Interviewer: The target is 2-amino-4-hydroxy-6-hydroxymethyldihydropteridine pyrophosphokinase, a bacterial enzyme of folate synthesis, and the binder is a nanobody. Both are numbered sequentially along the chain shown.
Target sequence: MNLPNPHRTLISVGSNIEPEKNIAQAHEILATEENLIRAATAIKTVPVGYQNQPDFLNTAFLVETASDMETFNAYLKSVEIRIGRVKGPTKSGPRVIDLDIIIWDGVIVHEDYPDKSYVSTPIDELLATLPTDRAEQVT
Starting nanobody: EVQLVESGGGVVQPGGSLRLSCVASRITVRNYIMAWYRQTPGNQRDWLATIFNTGSTAYADSVKGRFTVSRDNAKNTVYLQMNSLRPEDTALYYCRDLIRNYWGQGTLVTVSS
How does the starting design sit?

Designer: It is modelled against target helix residues such as Glu20, Ile23 and Glu28, the strand from Leu36 to Ala39, and the loop from Ala40 to Ala42. In the binder's CDR2, Phe52 packs on target Glu20 and Ile23, Asn53 holds the loop, and Ser56 hydrogen-bonds to Glu20. In CDR3, Ile99 pairs backbone to backbone with target Ala39, and Asn101 hydrogen-bonds to the backbone of Leu36. Binder framework residues help too: Tyr37 hydrogen-bonds to Glu28, and Asp61 forms salt bridges with Lys21 and Lys87. All of this is calculated: a model predicts each interface and scores it for changes in binding, and nothing here is a laboratory measurement.

Interviewer: The first variant is Asn53His. What is at stake there?

Designer: Asn53, in CDR2, packs on target Thr41 and Ala42 and hydrogen-bonds to the backbone of Ala42. The substitution is predicted to destabilize the complex by a large margin, so the baseline stays. The model finds no placement it trusts, so new contacts can't be read. Histidine's ring is bulkier than the small amide it replaces, which may be the problem.

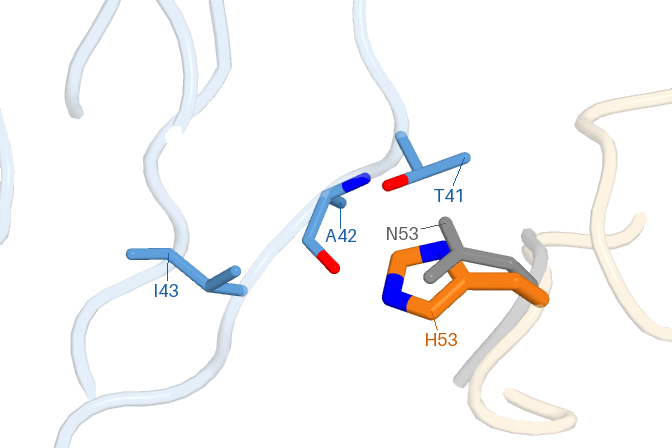
Asn53His laid onto the earlier design's pose, with the old side chain gray, the new one orange, and target residues Thr41, Ala42 and Ile43 blue. These views use one predicted model apiece and draw its polar contacts as dashes; the text counts only contacts that most of the models share.

Interviewer: Next is Phe52Ile, one position earlier in CDR2.

Designer: Phe52 lies against target Glu20 and Ile23. With isoleucine there, the complex is predicted to be strongly destabilized, and the baseline is unchanged. Again the pose is too uncertain to interpret. Isoleucine is still greasy but smaller and without a ring, so lost aromatic surface is a plausible cause.

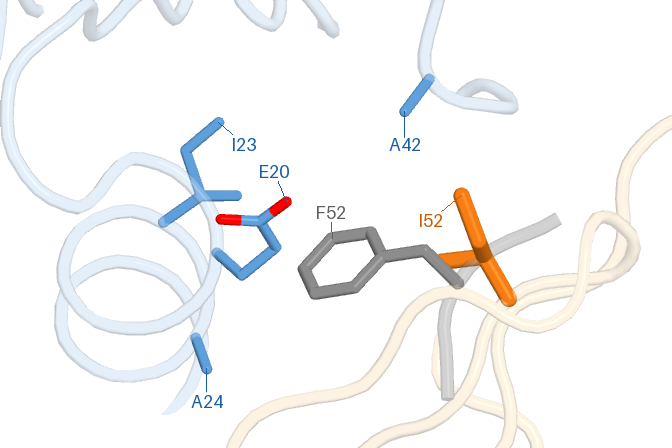
Phe52Ile laid onto the earlier design's pose, near target residues Glu20, Ile23, Ala24 and Ala42.

Interviewer: And Ile33Val, in CDR1?

Designer: Ile33 makes only slight contact with target Ala40, Thr41 and Ala42. Even so, the variant is predicted to destabilize the complex greatly, and the baseline stands. No reliable interface emerges. Valine is slightly smaller, which may leave a gap, but such light contacts don't account for so large an effect.

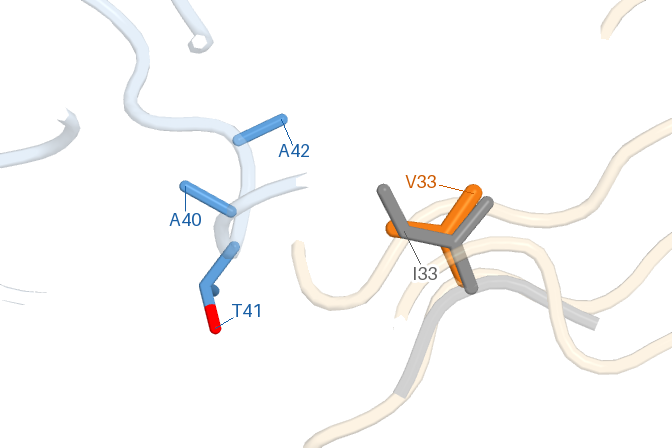
Ile33Val beside target residues Ala40, Thr41 and Ala42.

Interviewer: Now CDR3, with Asn101Gln.

Designer: Asn101 hydrogen-bonds to the backbone of target Leu36. This substitution is predicted to stabilize the complex by a large margin, and Gln101 joins the baseline. Gln101 hydrogen-bonds to target His27 and packs on Leu36. Elsewhere, binder Trp47 now also packs on Glu28, while Leu98 loses its backbone hydrogen bond to His27. Glutamine keeps the amide but is longer, which probably helps it reach His27.

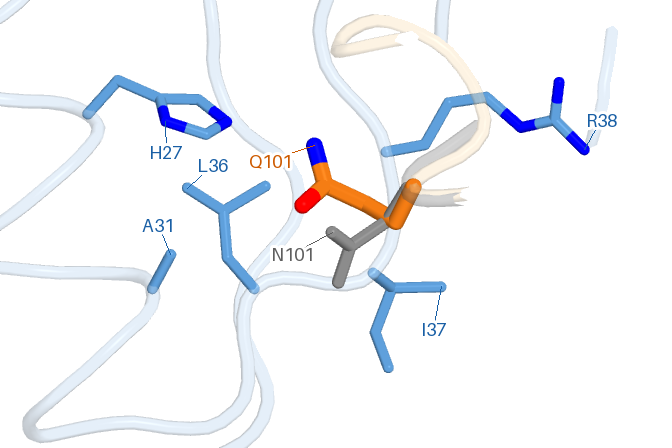
Asn101Gln with target residues His27, Ala31, Leu36, Ile37 and Arg38.

Interviewer: On that new baseline, Asn53Asp is a near-copy in size. What does it change?

Designer: It swaps a neutral amide for a negative charge, at the residue that packs on target Thr41 and Ala42 and hydrogen-bonds to Ala42's backbone. The prediction is a strongly destabilized complex, so Asn53 remains. The modelled pose is not dependable. As the two side chains are so alike in size, the added charge is the likelier culprit.

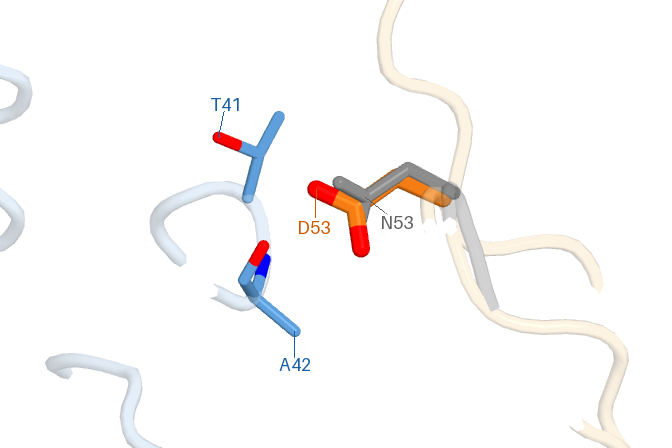
Asn53Asp laid onto the earlier design's pose, near target residues Thr41 and Ala42.

Interviewer: Back in CDR1, what about Ile33Ala?

Designer: In the current baseline Ile33 packs on target Thr41, and alanine removes most of that side chain. The variant is predicted to destabilize the complex heavily, and it is not carried forward. The model can't place it with confidence. Lost hydrophobic bulk would fit, in line with the valine result.

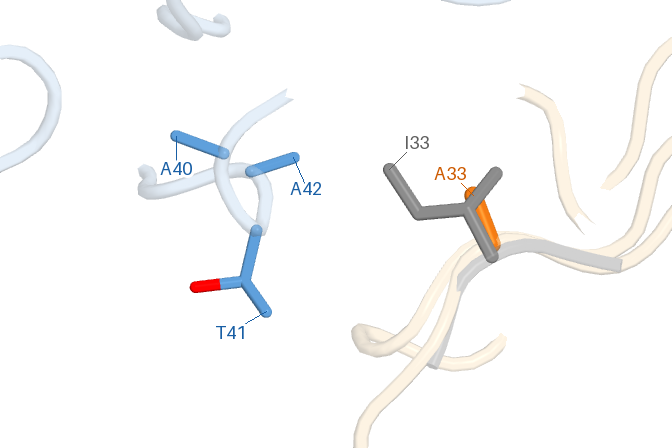
Ile33Ala laid onto the earlier design's pose, near target residues Ala40, Thr41 and Ala42.

Interviewer: Thr54Ile is next, in CDR2.

Designer: Thr54 packs on target Ala42. Replacing it with isoleucine is predicted to stabilize the complex, a clear gain though not a huge one, and Ile54 enters the baseline. The new side chain packs on target Leu57 instead. A greasier residue beside leucine is a sensible match, and probably the reason.

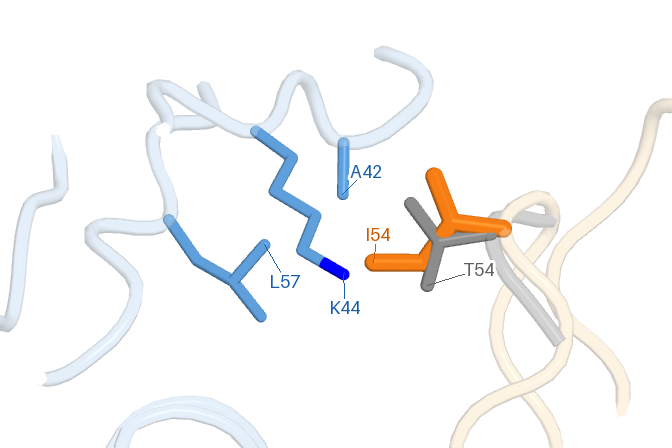
Thr54Ile with target residues Ala42, Lys44 and Leu57.

Interviewer: Then Ser56Tyr, also in CDR2?

Designer: Ser56 is small, and it both hydrogen-bonds to and packs on target Glu20. Tyrosine there is predicted to destabilize the complex severely, so serine stays in the baseline. There is no trustworthy interface to describe. Tyrosine is far larger than serine, and the site may not have room for it.

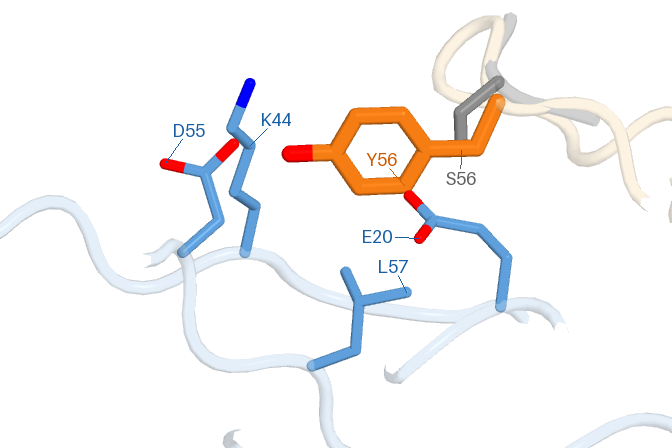
Ser56Tyr laid onto the earlier design's pose, near target residues Glu20, Lys44, Asp55 and Leu57.

Interviewer: Asn53 comes up again, now as Asn53Arg.

Designer: The contacts at risk are the same: packing on target Thr41 and Ala42, and the hydrogen bond to Ala42's backbone. The complex is predicted to be destabilized by a wide margin, and the baseline keeps asparagine. Once more the model commits to no clear arrangement. Arginine is both much longer and charged, and either could be to blame.

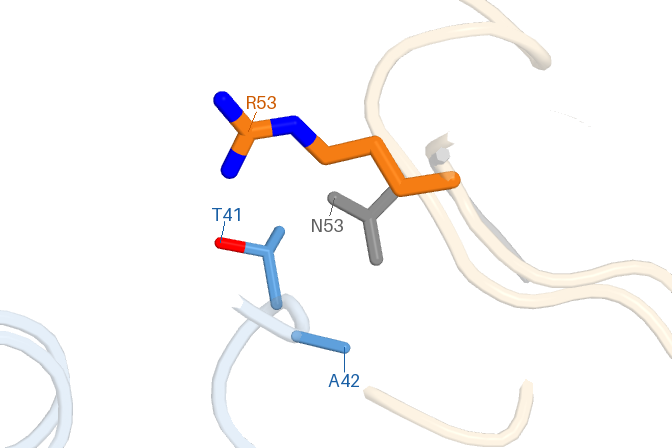
Asn53Arg laid onto the earlier design's pose, near target residues Thr41 and Ala42.

Interviewer: Ser56Lys puts a positive charge near Glu20. How does that fare?

Designer: Ser56 already hydrogen-bonds to and packs on that glutamate. Despite the opposite charges, the variant is predicted to destabilize the complex by a large margin, and it is set aside. Lys56 does form a salt bridge with target Glu20 and packs on it, so the listed contacts don't explain the loss. Lysine's greater size is one possibility.

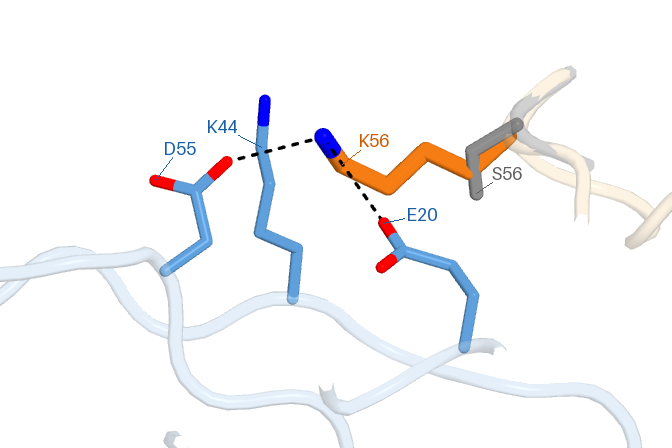
Ser56Lys with target residues Glu20, Lys44 and Asp55.

Interviewer: What about Phe52Gly?

Designer: Glycine strips away the whole side chain that packs on target Glu20 and Ile23. The prediction is a greatly destabilized complex, and Phe52 is retained. No pose is firm enough to read. Losing all of the aromatic surface is the natural suspect, consistent with the isoleucine result.

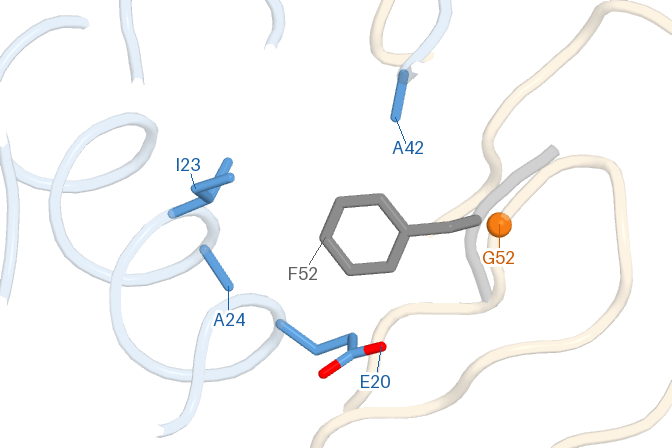
Phe52Gly laid onto the earlier design's pose, near target residues Glu20, Ile23, Ala24 and Ala42.

Interviewer: In CDR3, Arg100Glu reverses a charge.

Designer: Arg100 sits close to target Arg38, like charge near like. The substitution is predicted to stabilize the complex, again by a clear but not large step, and Glu100 becomes part of the baseline. It packs on Arg38 and forms a salt bridge with it. Trading repulsion for attraction is the likely reason.

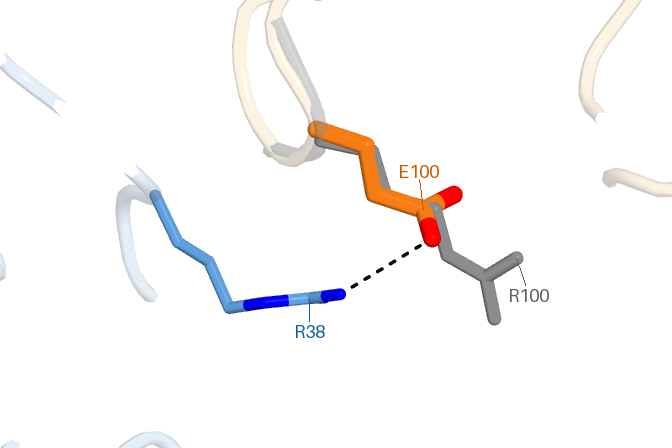
Arg100Glu with target residue Arg38.

Interviewer: With Gln101, Ile54 and Glu100 in place, Asn53Asp is tried again. Does the new background matter?

Designer: Asn53 still packs on target Thr41 and Ala42 and bonds to Ala42's backbone. The variant is again predicted to destabilize the complex, this time plainly rather than drastically, and the baseline is kept. Asp53 retains all those contacts, but binder Ile33 no longer packs on Thr41. That loss may contribute, as may the added charge.

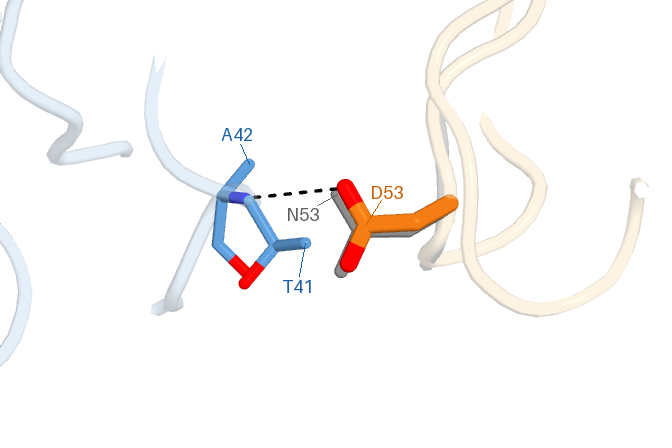
Asn53Asp, on the later baseline, with target residues Thr41 and Ala42.

Interviewer: Ser56Asp places a negative charge at the Glu20 site. What follows?

Designer: It replaces the serine that hydrogen-bonds to and packs on Glu20. The variant is predicted to neither stabilize nor destabilize the complex noticeably, so the baseline does not move. Asp56 sits near the like-charged Glu20, still packs on it, and gains a salt bridge with target Lys44. The repulsion and the attraction may roughly cancel.

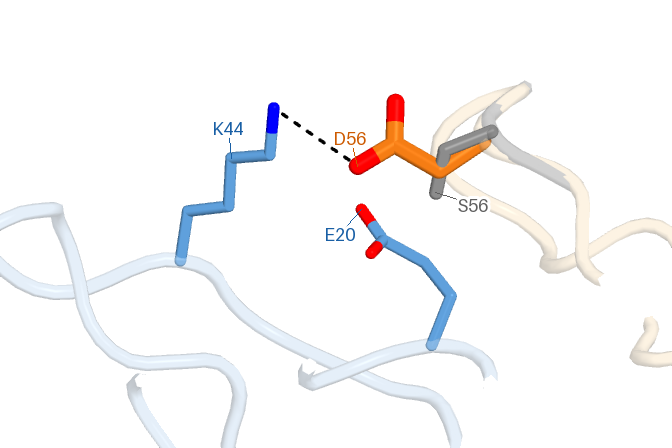
Ser56Asp with target residues Glu20 and Lys44.

Interviewer: And Phe52Tyr?

Designer: In the current baseline Phe52 packs on target Glu20, Ile23 and Leu57. Tyrosine is predicted to leave the complex about as stable as before, and phenylalanine stays. Tyr52 hydrogen-bonds to the backbone of Glu20 and Ala24 and keeps its packing on Glu20 and Ile23, but not on Leu57. The ring is preserved, and the polar gain may offset the lost packing.

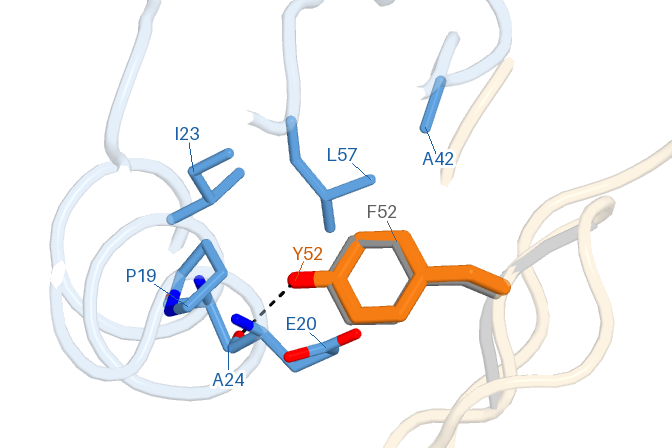
Phe52Tyr with target residues Pro19, Glu20, Ile23, Ala24, Ala42 and Leu57.

Interviewer: That was the last variant. Which design comes out on top?

Designer: The baseline carrying Thr54Ile/Arg100Glu/Asn101Gln. It is predicted to be far more stable in complex than the starting design, and its modelled interface is confident. Whether it binds in reality is unknown.
Final nanobody: EVQLVESGGGVVQPGGSLRLSCVASRITVRNYIMAWYRQTPGNQRDWLATIFNIGSTAYADSVKGRFTVSRDNAKNTVYLQMNSLRPEDTALYYCRDLIEQYWGQGTLVTVSS

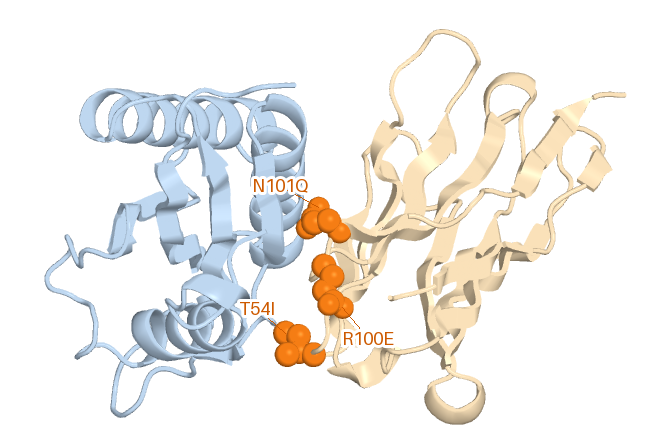
The whole final complex, with the target pale blue, the binder pale orange, and the side chains that differ from the start shown as orange spheres.

Interviewer: So what does this target want from a binder?

Designer: The predictions favor an aromatic residue at binder position 52, against Glu20 and Ile23: phenylalanine and tyrosine score alike, while isoleucine and glycine fall far behind. Position 53 favors asparagine by the Thr41 and Ala42 loop. Histidine, arginine and aspartate all do worse there, though aspartate's penalty depends on the background. Position 33 favors the full bulk of isoleucine, since even valine costs a lot.

Position 54 favors a greasy side chain near Leu57. Position 56 favors something small, serine or aspartate. Avoid tyrosine and lysine there, and note that a salt bridge to Glu20 does not rescue lysine. In CDR3, position 100 favors a negative charge facing Arg38, and position 101 favors glutamine, which reaches His27 and Leu36.

Binder residues Tyr37, Trp47, Asp61 and Ile99 also make contacts in the final model, but no variant tests them, so their importance stays an open question.